Q: What surface does this minibinder cover on its target, L-fucose mutarotase?

A: It covers a proline-containing loop and a neighbouring helix, where a phenylalanine sits among charged residues. All structures and effects on binding here are computed, and none is measured.

Q: The target sequence is: MLKGIPPIIQPDLLKILSEMGHGDAIVLADAHFPAESVGVRSHVIRYDGQPIEPLLDAVLQLIPLDQYTEHPVLLMDKVPGDTVDTPIWDRYRQVIDRHEPGKQAGIGMLERFAFYEEAGRSYCIVATGEQSQYANIIIRKGVIR

The starting binder is: SEDEEDQAELERLRQALARISEEQGPGVLPSPEYRAGREEYKRLYARLKRVERRMARAAARRQ

Co-folded model of the target and the binder:
């Protein structure tokens, strides 16, 4: 453990976050997401015992959101007509607002297959134990100040 | 009416997108069927968003 590093950030994830350059993306994937199949060209690390929300909070303590893209945060939209509740999206907005006020309004939505395509271009996919449906989130790293 | 036509089209698109999503399953398969389904889904999703925008504009004009 290191001073100033949230304990949930284990050495493998810390290494990944340090390696990411401006514009590289990381995916926090829920338990339903096919991380290995989508992440053929990505680093895939497993955090099977962890929910996404506290992990997102920890990541945003360490990296800024990209300042040059319209949607540095992307969620996977529901299949149209699906009535499943997604209260976790509101919790994500709250986490983002705490770290980068106003950026929660700029979250982008991708349909399922566009999300898979974008996730496959990421530097890393973190496979978590998050059980909520539609909880996958892509974060693009910004310029560090 | 135009509103009834838009609502019927929206419902047809929702059902088609749900069917394709179920047929594709949870994974990613490197097959022509998977790729064809993905492209169809993308096309219908774009059409659904156009219908939604048209309905939103019509609703705004009535206010």
């Amino acid at each position: 453990m290191l001073k100033g590093i949230p304990p949930i950030i284990q050495p493998d994830l810390l290494k990944i976050l340090s390696e990411m350059g401006h514009g590289d993306a990381i995916v926090l994937a829920d338990a339903h997401f096919p991380a290995e199949s989508v992440g053929v060209r990505s680093h895939v690390i497993r955090y099977d015992g962890q929910p996404i929300e506290p992990l997102l909070d920890a990541v945003l303590q360490l990296i800024p959101l990209d300042q040059y893209t319209e949607h540095p945060v992307l969620l996977m939209d529901k299949v149209p007509g699906d009535t499943v509740d997604t209260p976790i999206w509101d919790r994500y907005r709250q986490v983002i607002d705490r770290h980068e006020p106003g950026k929660q309004a700029g979250i982008g939505m991708l349909e399922r297959f566009a999300f898979y395509e974008e996730a496959g271009r990421s530097y890393c996919i973190v496979a978590t134990g998050e059980q909520s449906q539609y909880a996958n989130i892509i974060i693009r790293k910004g310029v560090i100040r | 009416s135009e509103d009834e036509e838009d609502q019927a089209e929206l419902e047809r698109l929702r059902q088609a997108l749900a069917r394709i999503s179920e047929e594709q399953g949870p994974g990613v398969l490197p097959s022509p069927e998977y790729r064809a389904g993905r492209e169809e889904y993308k096309r219908l999703y774009a059409r659904l968003k156009r219908v939604e925008r048209r309905m939103a504009r019509a609703a705004a004009r009535r206010q």

How do they meet?

A: The binder has two helices joined by a loop. Its Arg14, Leu17, Tyr45 and Leu48 surround target Pro80, while its Gln24, Arg38 and Tyr41 meet target Phe113. Each trial mutates the best binder so far, the template, and is compared with it.

Q: What happens with leucine in place of both Ala18, in the first helix, and Tyr41, in the second?

A: Predicted binding is weaker. Ala18 only grazes target Val79, whereas Tyr41 rests against target Glu111 and Phe113. The variant has no reliable pose, so losing the aromatic ring is only a plausible cause.

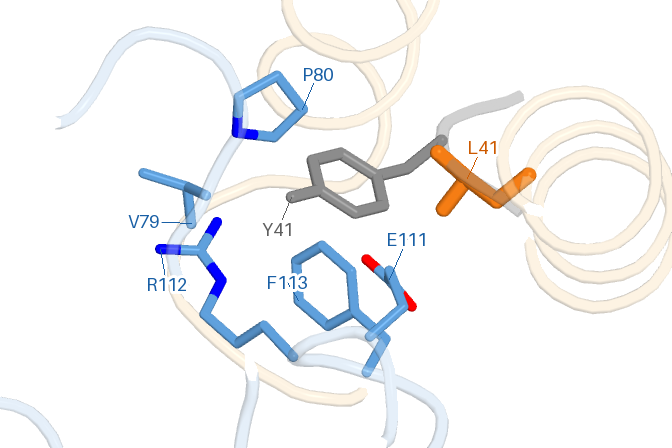
Leucine in place of Tyr41 is shown near Glu111 and Phe113, with the old side chain gray, the new one orange and target residues blue. Throughout, dashed lines are the polar contacts of just the one model drawn; the text goes by what most predictions agree on, which may be fewer bonds.

Q: And glutamate in place of both Gln24, in the first helix, and Tyr41?

A: The pair is predicted to be damaging. Both original residues touch target Phe113, and the new contacts are uncertain. Carboxylates probably make poor partners for a nonpolar ring flanked by acids.

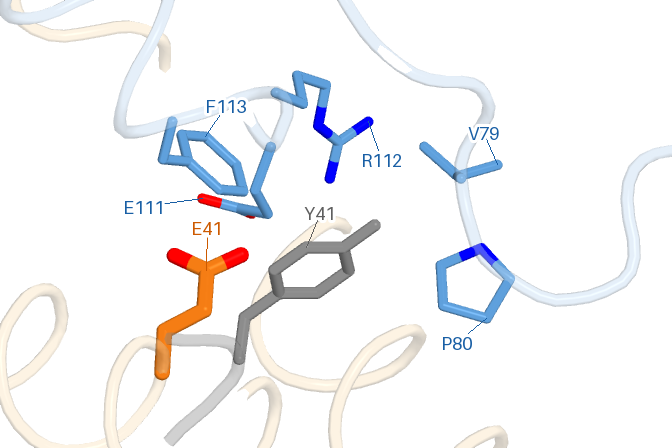
Glutamate in place of Tyr41 appears with target Glu111 and Phe113.

Q: What about arginine in place of both Tyr45 and Lys49, along the second helix?

A: This variant is predicted to bind worse. Tyr45 hydrogen-bonds to target Asp77 and lies against Pro80 and Glu111, while Lys49 scarcely reaches that aspartate. The arginines cannot be placed reliably, but may fail to reproduce tyrosine's fit.

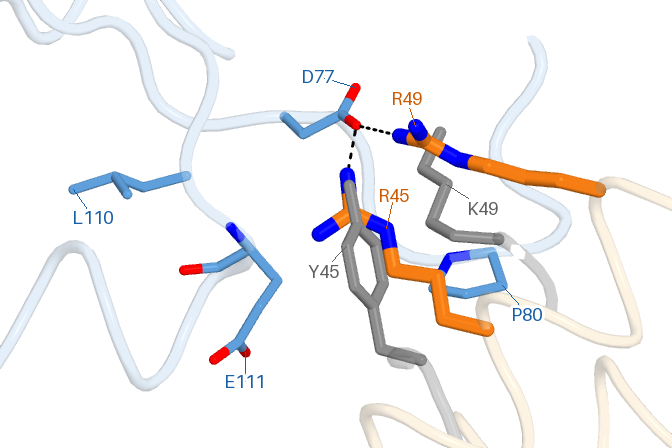
Arginines in place of Tyr45 and Lys49 are drawn with target Asp77, Pro80 and Glu111.

Q: And glutamate in place of Lys42, in the second helix?

A: The modelled interaction gets weaker, so the starting design remains the template. Lys42 brushes target Glu111, suggesting that an acid would be repelled, though no dependable pose confirms this.

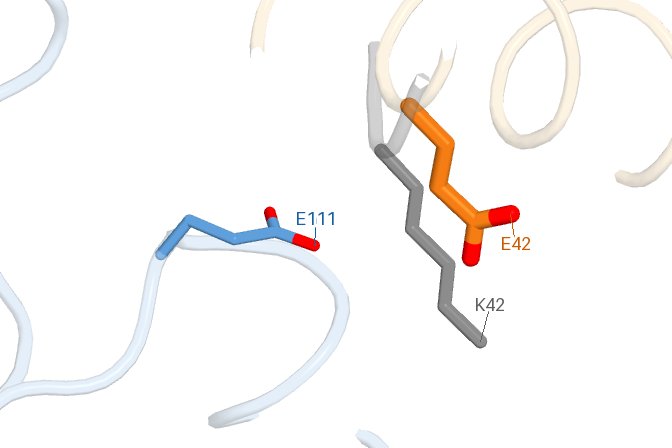
Glutamate in place of Lys42 is shown with target Glu111.

Q: What does leucine in place of Gln24 do?

A: The modelled interface improves, and this becomes the template. Like glutamine, leucine touches target Phe113, but its nonpolar side chain probably suits the ring better. Binder Val28 also gains contact with target Glu117.

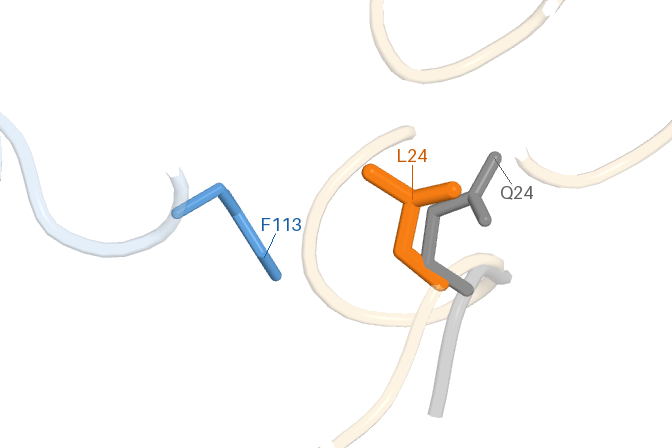
Leucine in place of Gln24 appears with target Phe113, the old binder overlaid on the new pose.

Q: And alanine in place of Arg38, in the second helix?

A: It is predicted to be tolerated, with about the same result, and is not kept. Arginine's salt bridges to target Glu111 and Glu117 disappear, but alanine still touches Phe113. Other contacts rearrange, and binder Tyr34 reaches that ring, perhaps compensating.

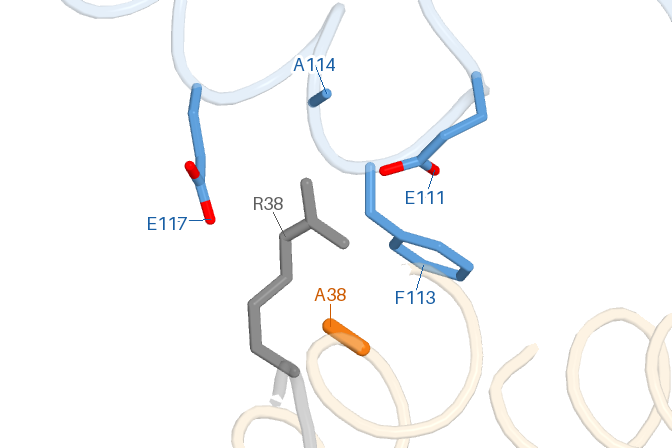
Alanine in place of Arg38 is drawn with target Glu111, Phe113 and Glu117.

Q: How about asparagine in place of Ser21 and alanine in place of Leu48, one in each helix?

A: Predicted binding is stronger, and both enter the template. Ser21 touches target Phe113, whereas Asn21 meets target Val79 and hydrogen-bonds to Arg112. The backbones of binder Gly25 and Gly27 also bond to that arginine. These gains may outweigh Ala48 giving up leucine's contact with target Pro80, but neither mutation is tested alone.

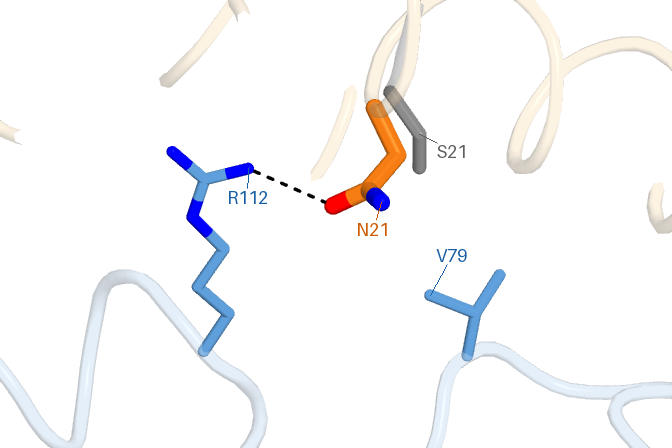
Asparagine in place of Ser21 appears with target Val79 and Arg112, the old binder overlaid on the new pose.

Q: On this template, what does glutamate in place of Lys42 do?

A: The modelled interface deteriorates sharply. Lys42 now lies against target Glu111 and Phe113 and forms a salt bridge with Glu117. Glutamate loses that bridge and puts negative charge near Glu111, which probably explains why the pose shifts.

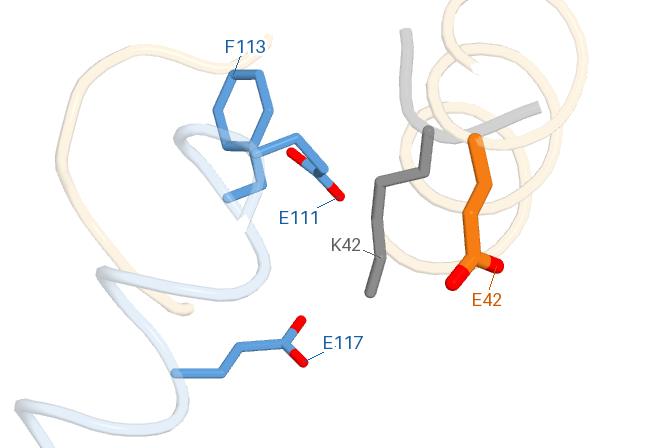
Glutamate in place of Lys42 is shown with target Glu111, Phe113 and Glu117.

Q: And histidine in place of Asn21, with tyrosine in place of Gly25 in the loop?

A: Together they are predicted to be very damaging. Both positions lose their hydrogen bonds to target Arg112, as does binder Gly27. In a shifted pose, His21 meets target Phe113 and Tyr25 finds no lasting partner. The larger side chains may not fit around the arginine.

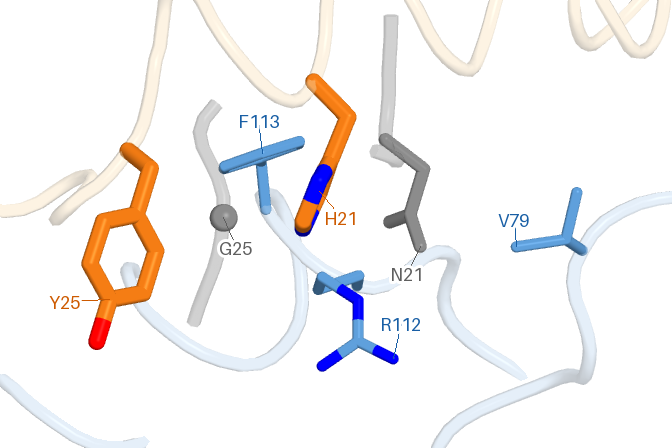
Histidine in place of Asn21 and tyrosine in place of Gly25 appear with target Val79, Arg112 and Phe113.

Q: What comes of glutamine in place of Arg14, in the first helix?

A: The mutation is predicted to be advantageous and joins the template. Either side chain rests on target Pro80 and Gly81, so the contacts do not explain the gain.

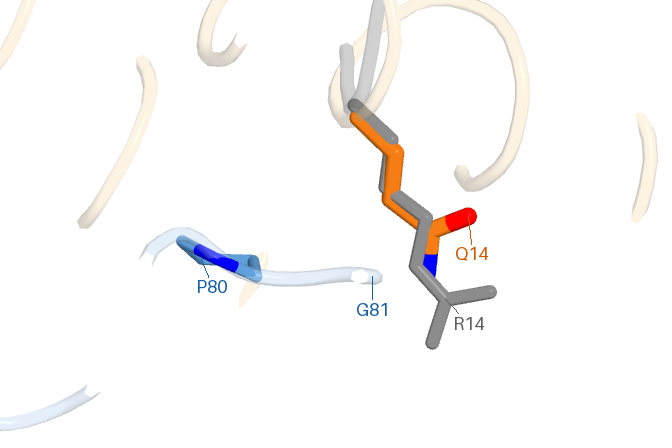
Glutamine in place of Arg14 is drawn with target Pro80 and Gly81.

Q: With Gln14 present, how does glutamate in place of Lys42 fare?

A: Predicted binding is much weaker. Lysine's contact with target Phe113 and salt bridge to Glu117 again give way to a like charge beside Glu111, consistent with repulsion from this acidic patch.

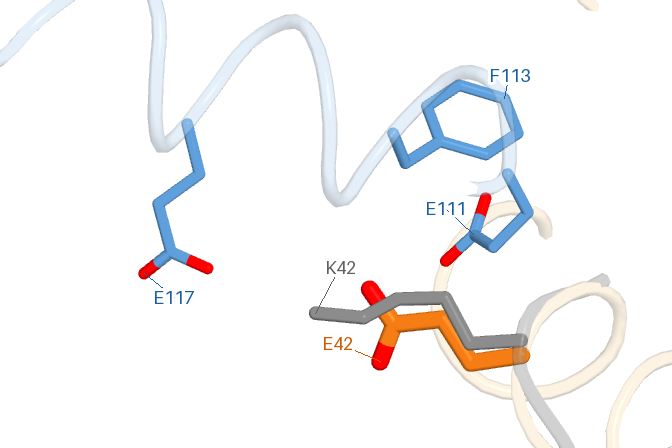
Glutamate in place of Lys42 appears with target Glu111, Phe113 and Glu117.

Q: What about valine in place of Pro26, in the loop, and histidine in place of Tyr41?

A: The modelled interaction gets far weaker. Valine, like proline, only skims the target. His41 keeps tyrosine's contacts with target Glu111 and Phe113 and adds a hydrogen bond to Glu111. Despite other gains, binder Asn21 loses target Val79, and binder Gly27 its bond to target Arg112. An altered loop or the smaller ring could be responsible.

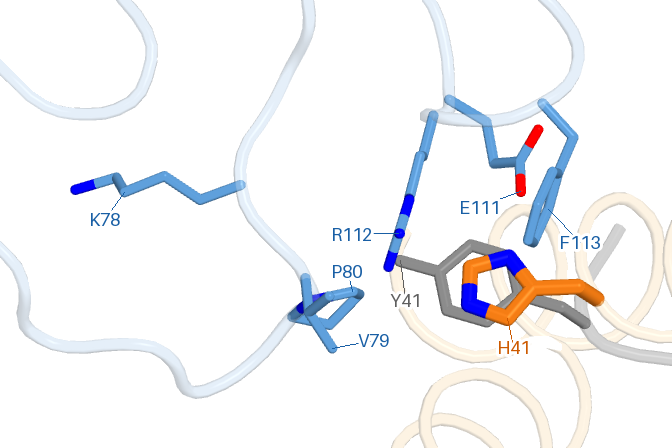
Histidine in place of Tyr41 is shown with target Glu111, Arg112 and Phe113.

Q: And serine in place of Leu29, in the loop, with alanine in place of Arg38?

A: This variant is predicted to bind better and becomes the template. Neither residue at position 29 holds a steady target contact. Arg38 by now touches only target Phe113, as alanine does. The contacts leave the gain unexplained, and the earlier neutral alanine trial involves a different template, so serine cannot take sole credit.

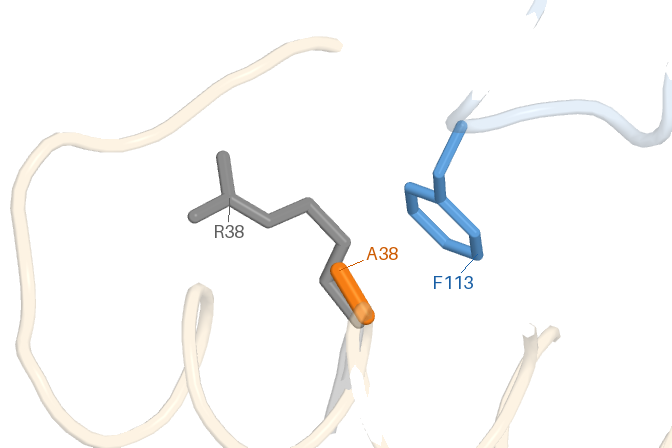
Alanine in place of Arg38 is drawn with target Phe113.

Q: What happens with arginine in place of both Tyr41 and Lys49?

A: The modelled interface deteriorates greatly. In the template, Tyr41 lies against target Glu111 and Phe113, and Lys49 forms a salt bridge with target Asp77. The variant's pose is uncertain. Since position 49 keeps its charge, losing tyrosine seems the likelier cause, though this trial cannot separate them.

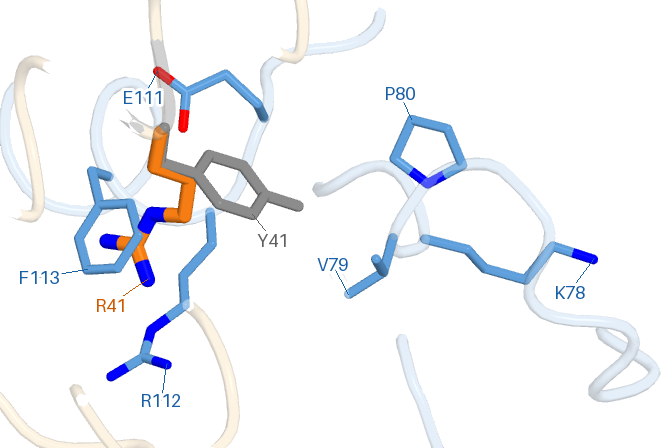
Arginine in place of Tyr41 appears with target Glu111 and Phe113, the variant overlaid on the earlier design's pose.

Q: And glutamate in place of Gln14, with arginine in place of Glu39 in the second helix?

A: Predicted binding is essentially unchanged, and the template stays. Glu14 keeps glutamine's contacts with target Pro80 and Gly81. Arg39 removes a negative charge near target Glu117 but gains no steady partner, and the pair shows no net benefit.

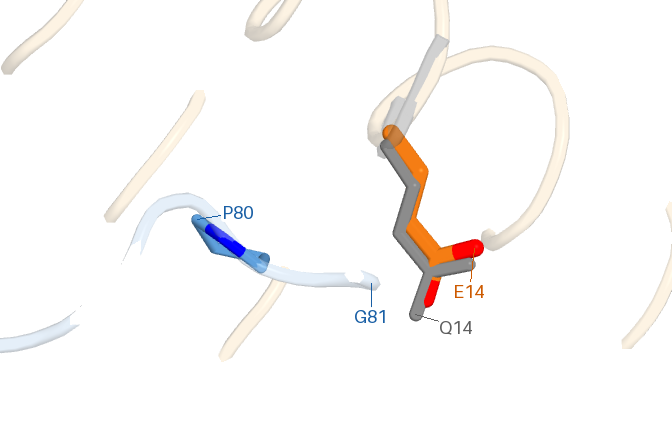
Glutamate in place of Gln14 is shown with target Pro80 and Gly81.

Q: What does isoleucine in place of Lys42 do?

A: It is predicted to be highly damaging. Isoleucine still touches target Phe113 but cannot form lysine's salt bridge with Glu117, and binder Gly27 loses its bond to target Arg112. This suggests that the positive charge itself matters, beyond avoiding an acid.

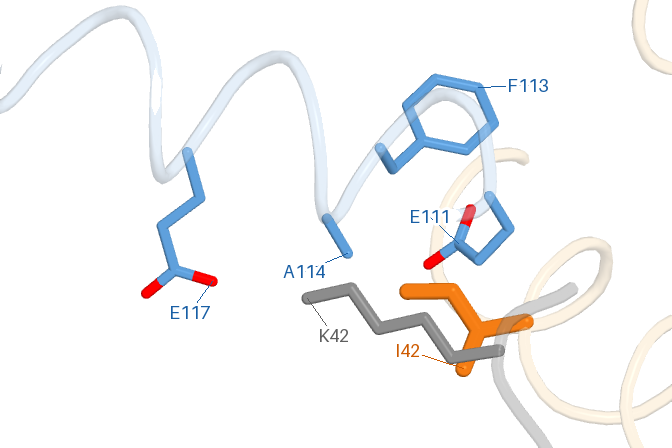
Isoleucine in place of Lys42 is drawn with target Glu111, Phe113 and Glu117.

Q: How about asparagine in place of Val28, in the loop, and lysine in place of Ala38?

A: That design is predicted to bind far worse. Val28 rests on target Ser37 and Tyr116, whereas asparagine meets target Val38 and Tyr116. Binder Lys38 touches target Phe113 as alanine does. Putting polar groups into these contacts may be costly, but each mutation's share is unknown.

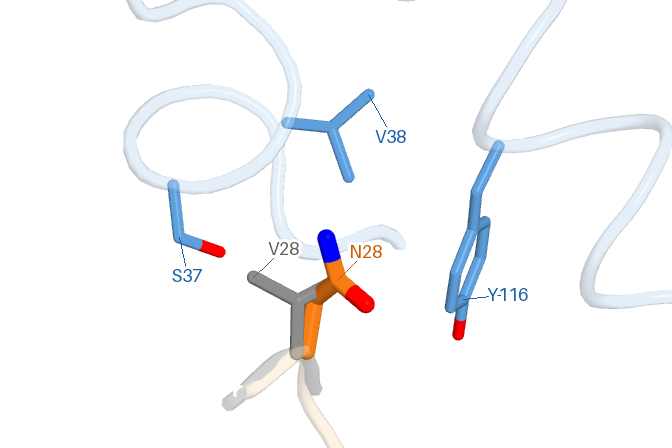
Asparagine in place of Val28 appears with target Ser37, Val38 and Tyr116.

Q: Which design is best overall?

A: It is the template carrying Gln14, Asn21, Leu24, Ser29, Ala38 and Ala48. It is predicted to bind far better than the start, with a confidently modelled interface.

Its sequence is: SEDEEDQAELERLQQALARINEELGPGVSPSPEYRAGAEEYKRLYARAKRVERRMARAAARRQ

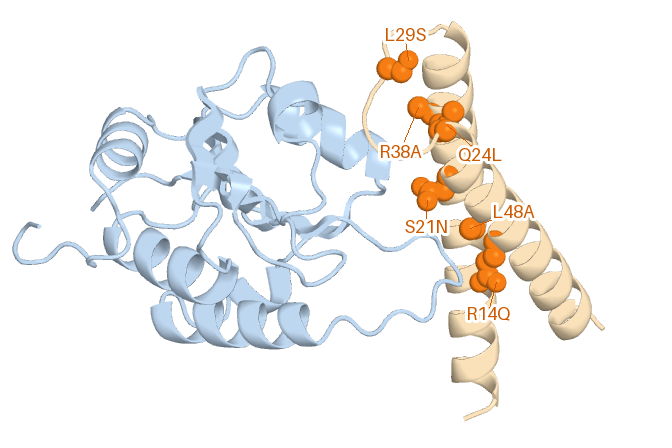
The final complex shows the target in pale blue and the binder in pale orange, with side chains that differ from the start as orange spheres.

Q: What does this target want from a binder?

A: The predictions favor nonpolar and aromatic side chains around target Phe113, supplied by binder Leu24, Tyr34, Ala38 and Tyr41. They favor a positive charge at binder Lys42, facing target Glu117, and hydrogen bonds to target Arg112 from a compact Asn21 and the backbones of Gly25 and Gly27. Nearby, the binder's nonpolar Val28 meets target Ser37 and Tyr116. Binder Gln14, Leu17 and Tyr45 cover target Pro80, while Tyr45 and Lys49 give target Asp77 a hydrogen bond and a salt bridge.

The clearest thing to avoid is an acidic or nonpolar replacement for Lys42. The predictions also favor keeping Tyr41, Tyr45 and the loop's Gly25, Pro26 and Val28, although that evidence comes only from paired mutations.